# Interface mutations in a minibinder against a bS18 acetyltransferase

A strand glutamate, its negative charge lying beside a patch of hydrophobic side chains, marks this site on [ribosomal protein bS18]-alanine N-acetyltransferase from Lactobacillales. The binder is a helical minibinder of 73 residues. All structures and binding effects here are computed, and none has been measured.

Target sequence: MIVTKENYEPLELAGKLYEVAEKSYLHGSPWNQKQFQEDLVNPYSQYLIWLEETKIIGFIAFHQIFDEIEVMHVVVLPAYQGGKIGYALFLQLNQQAKKAEIRQIFLEVRQSNKVARHLYEKSGFEVIGERENYYQNPVEKAILMVKKR

Starting binder: NEAERKLAPFIEPIAGRARFVDPGSGKTDEEAFVIVAVKWLKEALAEEGLSDEEIEAIAKENYEKWLELQAAQ

Each round mutates the binder and compares the result with the best design so far.

## Helix 1 and the target's strands

In round 1, P9A leaves the modelled interaction about the same and is not kept. The helix 1 proline only grazes target Y44, and alanine grazes N42 and Y44. Binder F10 loses its packing and binder R19 its hydrogen bond to target Y134, at no evident cost.

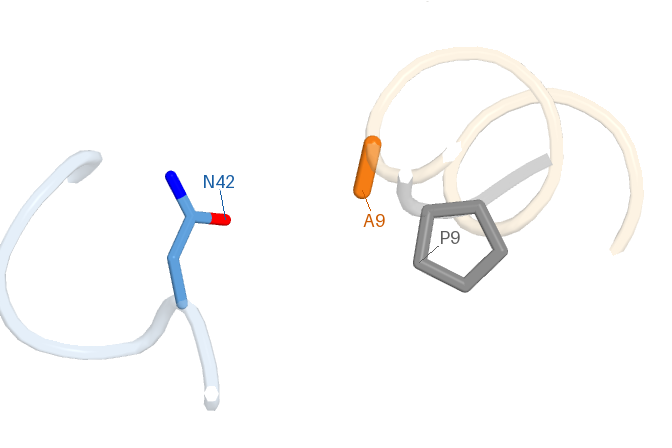
P9A beside target N42, with the old side chain gray, the new one orange and the target blue. In every panel, a dashed line is a polar contact in that particular model; the description keeps to bonds found in a majority of the models.

R19Y, in round 2, is expected to hurt badly. From helix 1, the arginine forms salt bridges with target E70 and E108, hydrogen-bonds to Y134, and meets R131 through packing and a backbone hydrogen bond. The tyrosine variant cannot be placed reliably, plausibly because a neutral ring cannot replace the charge pairing.

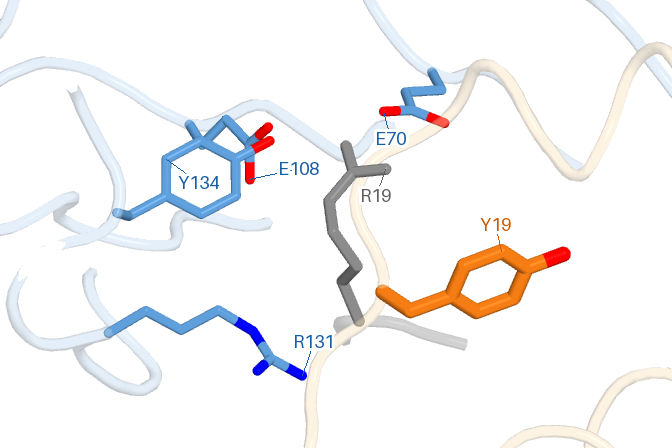
R19Y laid onto the earlier design's pose, with target E70, E108, R131 and Y134.

With F20L in round 3, the modelled interaction gets weaker. The helix 1 phenylalanine lies across target E70, F106, L107, E108, I128 and L144, whereas leucine reaches only F106, E108 and L144. Binder R19 also loses its salt bridge to target E70. The smaller side chain probably underfills this surface.

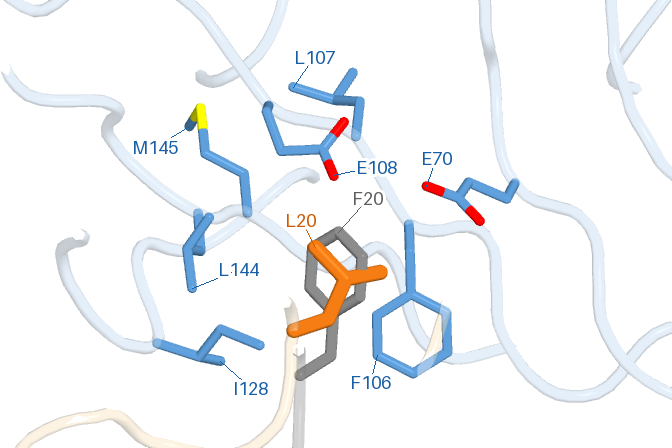
F20L among target E70, F106, L107, E108, I128 and L144.

## The target's loops and hydrophobic patch

Round 4 brings A44R, which weakens the modelled interaction. On helix 2, alanine just brushes target loop residue F66, while arginine rests against it. That added contact does not explain the loss.

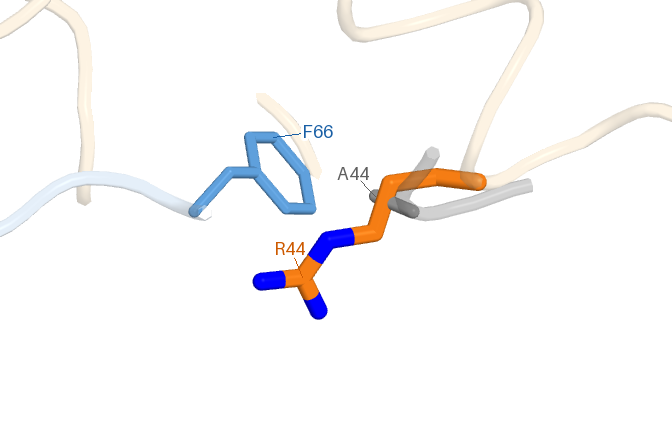
A44R next to target F66.

K6Q+P9F makes no appreciable difference to predicted binding in round 5 and is not carried forward. Neither residue at helix 1 position 6 holds a lasting contact. F9 settles against target P43 and Y44, but the pair gains nothing overall.

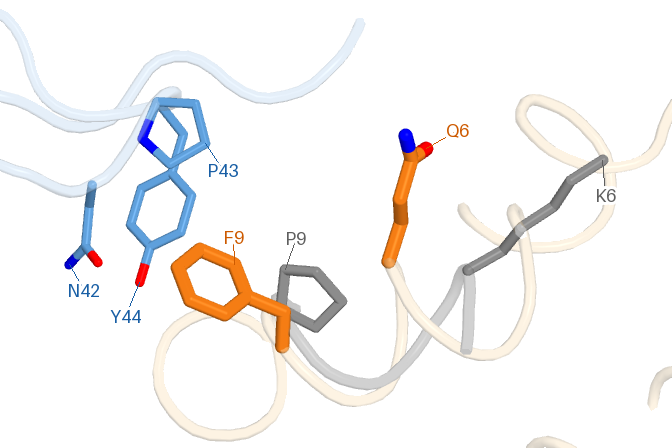
K6Q+P9F with target N42, P43 and Y44.

In round 6, F20P makes the modelled interaction much weaker, and no dependable bound arrangement emerges. Proline removes the ring that covers the target's patch around F106 and L144. Lacking a backbone amide hydrogen, it may also distort helix 1.

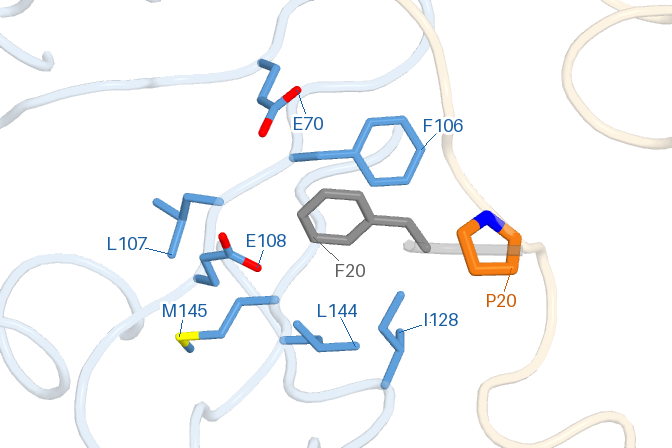
F20P superimposed on the earlier design's pose, near target F106, I128 and L144.

E43L is expected to hurt in round 7. The helix 2 glutamate leans on target F66, and although leucine might seem a natural partner for that ring, the variant's placement is uncertain. The contacts therefore offer no explanation.

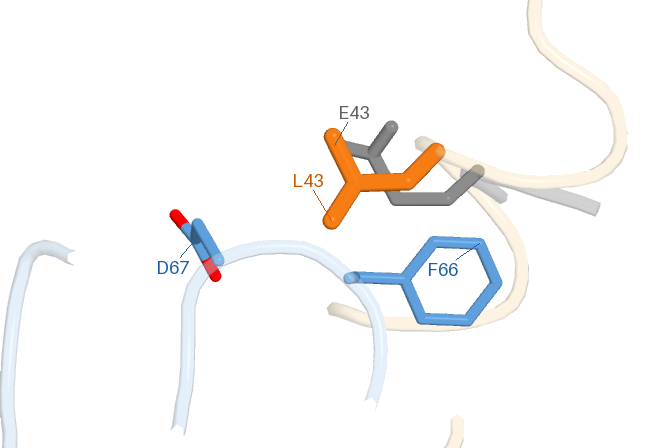
E43L with target F66 and D67.

Predicted binding falls sharply with F20V in round 8, and the binder's position on the target is unresolved. Valine is probably too short to span the strand surface that phenylalanine covers, and its branched shape suits helices poorly. The starting sequence remains the best design so far.

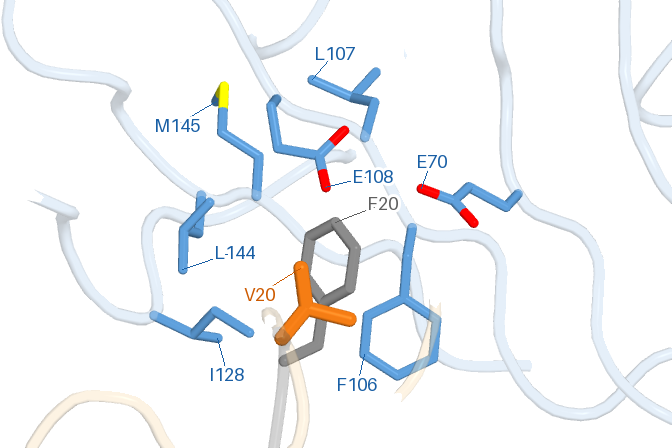
F20V facing target F106, L107, E108, I128 and L144.

## Around target E70

In round 9, G16R strengthens the modelled interaction and is carried forward. Glycine on helix 1 scarcely reaches target E70, while arginine forms a salt bridge with it and lies against M72. A long, positive side chain appears to suit this acidic stretch of strand.

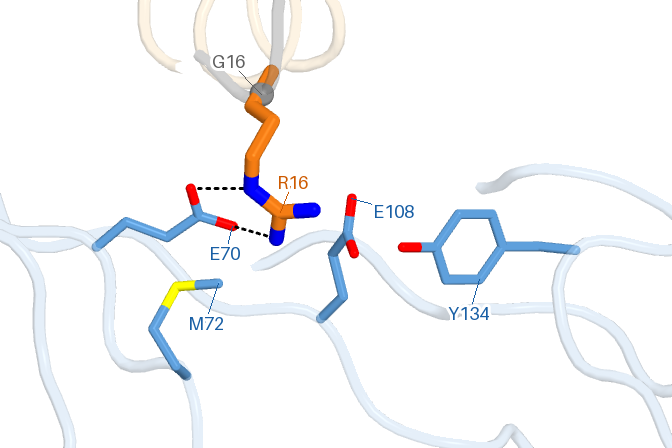
G16R with target E70, M72, E108 and Y134.

R16V, in round 10, makes the modelled interaction far weaker. Valine only skims target E70, giving up the salt bridge and the contact with M72. It likely lacks both the reach and the charge needed here.

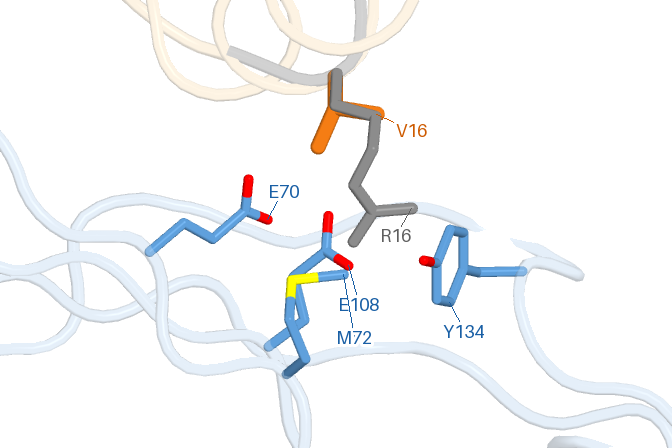
R16V with target E70, M72, E108 and Y134.

Round 11 tests F20K, which is expected to hurt greatly. Lysine forms salt bridges with target E70 and E108 and still touches F106, but it loses the ring's contacts with L107, I128 and L144. Binder R19 meanwhile loses its bridge to target E108. The new charge may compete with its neighbour while leaving the hydrophobic patch uncovered.

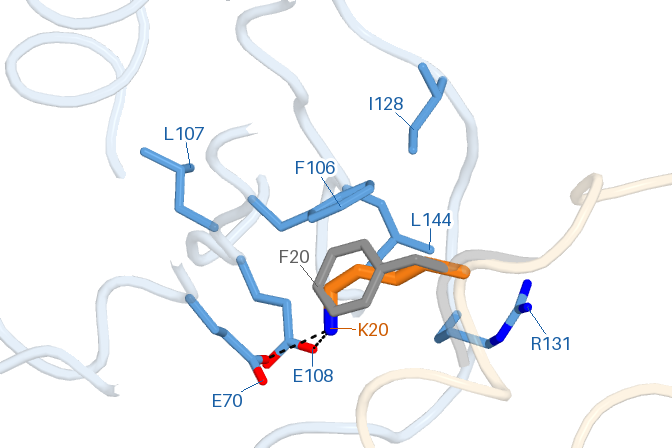
F20K among target E70, F106, E108, I128 and L144.

## The middle of helix 1 and positions off the interface

The modelled interaction gets stronger with P13E+W66Y in round 12, and both mutations join R16 in the best design so far. E13 keeps the proline's contacts with target Y44 and I65 and adds packing and a hydrogen bond to H63. Removing proline may also steady helix 1. Binder position 66, on helix 3, has no persistent target contact before or after. E13 is thus the likelier contributor, but neither mutation is tested alone.

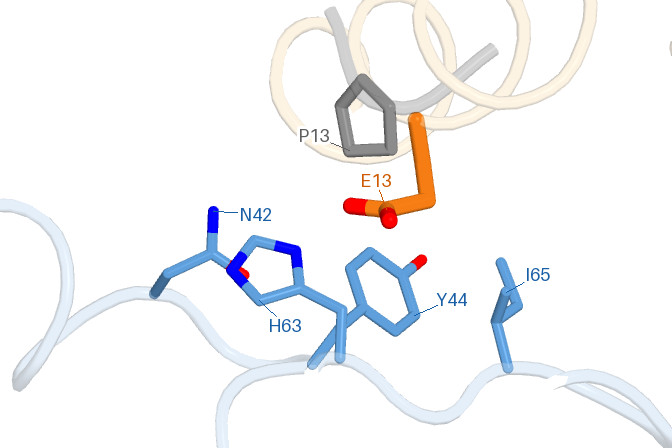
P13E with target N42, Y44, H63 and I65.

A32V weakens predicted binding in round 13. Neither side chain at this helix 2 position engages the target steadily. Elsewhere, binder E13 stops packing against target H63, and binder R19 loses its hydrogen bond to target Y134. The bulkier valine may act indirectly by shifting the helices.

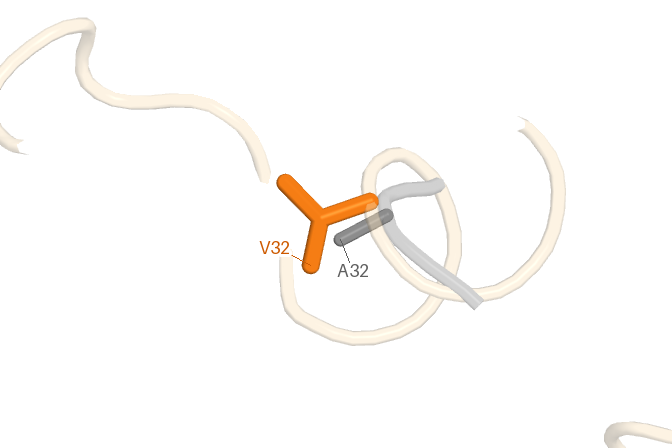
A32V, with no target residue near enough to draw.

In round 14, R16E+F20S is expected to hurt severely, and the complex cannot be modelled with confidence. Glutamate puts a negative charge where arginine pairs with target E70, and serine removes the ring lying on target F106 and L144. Either could be damaging, and their shares cannot be separated.

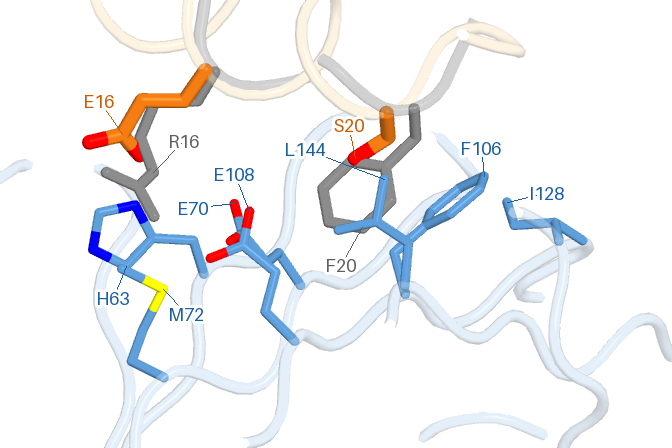
R16E+F20S laid onto the earlier design's pose, with target E70, M72, F106 and L144.

The reversion R16G leaves the modelled interaction much weaker in round 15. Contacts with target E70 and M72 disappear, and binder E13 also lets go of target H63. This suggests that the arginine helps seat the neighbouring turn of helix.

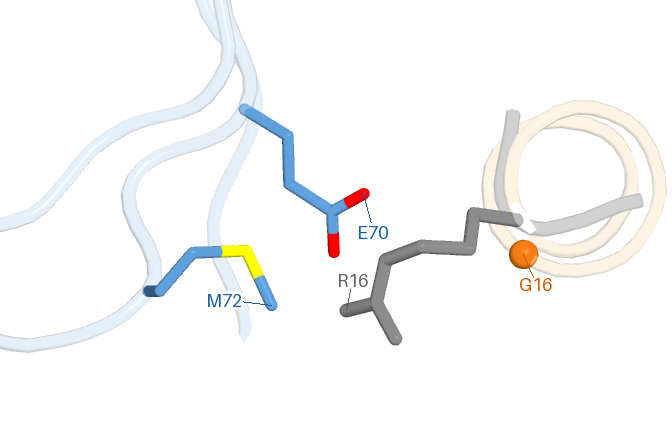
R16G beside target E70 and M72.

## Either side of the target's F66 loop

K39H, in round 16, is expected to hurt. The helix 2 lysine forms salt bridges with target D67 and E68, whereas histidine packs against and hydrogen-bonds to D67 and R103. Binder R17 also ends up near the like charge of target R103. A mostly neutral ring seems a poorer match for this acidic spot.

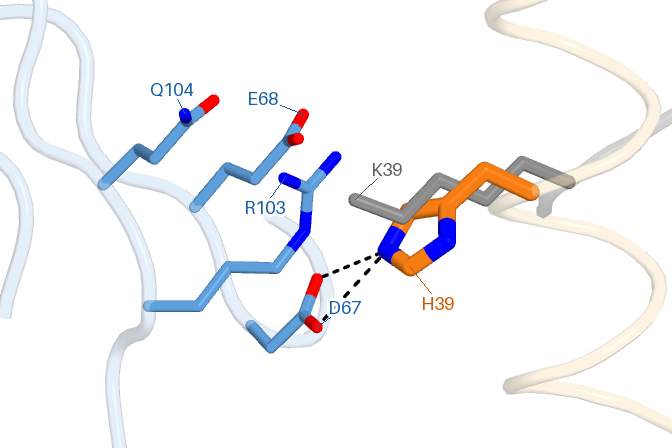
K39H with target D67, E68, R103 and Q104.

With E13H in round 17, the modelled interaction gets far weaker. Like glutamate, histidine touches target Y44, H63 and I65 and hydrogen-bonds to H63. Binder F20 loses contact with target E70, but the contacts hardly account for so large a drop.

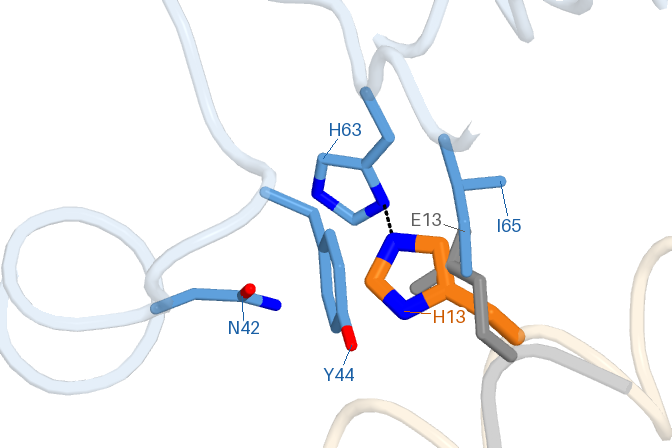
E13H with target N42, Y44, H63 and I65.

## The rim and helix 3

In round 18, P9L is expected to help and enters the best design so far. Both proline and leucine rest on target P43, so the contacts do not show why. Leucine favors a helix, but so does alanine, and neither P9A nor K6Q+P9F improves the starting design. The gain may depend on leucine's shape or on the mutations acquired since.

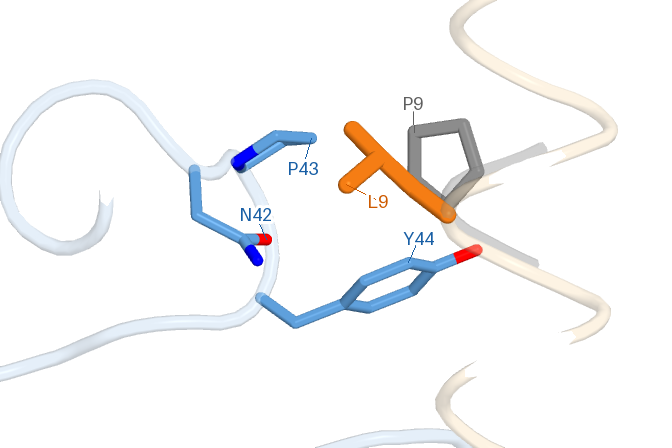
P9L beside target N42, P43 and Y44.

I58K leaves predicted binding essentially unchanged in round 19 and is not kept. Neither isoleucine nor lysine at this helix 3 position makes a sustained contact with the target.

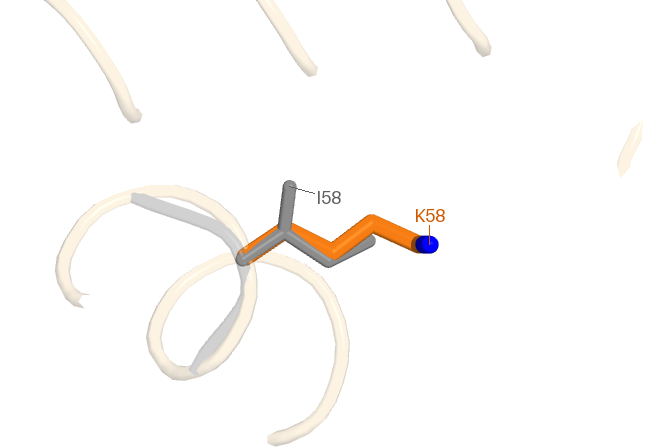
I58K, with no target residue close enough to show.

## The interface as a whole

The best design overall carries P9L+P13E+G16R+W66Y. Its modelled interaction is far stronger than that of the starting design, and its interface is predicted with confidence.

Final binder: NEAERKLALFIEEIARRARFVDPGSGKTDEEAFVIVAVKWLKEALAEEGLSDEEIEAIAKENYEKYLELQAAQ

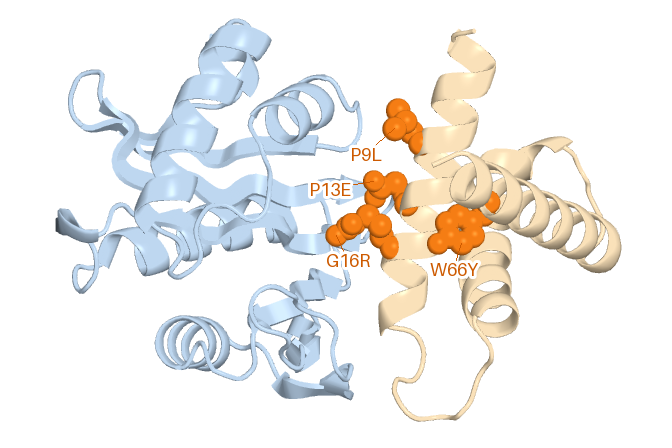
The final complex, with the target pale blue, the binder pale orange and the side chains that differ from the start as orange spheres.

The predictions favor a binder whose first helix sets positive charges beside an aromatic ring. Arginine at binder position 16 pairs with target E70, arginine at 19 pairs with E70 and E108, and phenylalanine at 20 covers the target's patch around F106, I128 and L144. Earlier in that helix, glutamate is preferred to histidine at 13, facing target H63, and leucine to proline at 9, facing target P43. On helix 2, the predictions favor keeping K39 near target E68 and E43 against target F66. Binder W40 also lies on F66 but is untested.

The changes expected to hurt most are replacing the ring at binder position 20 with valine, proline or lysine, giving up the arginine at 16 or 19, and placing histidine at 13. Leucine at 20 and the larger residues tried at alanines 32 and 44 are also disfavored. New salt bridges or hydrogen bonds are not expected to pay when they displace the ring's packing or an existing charge pair.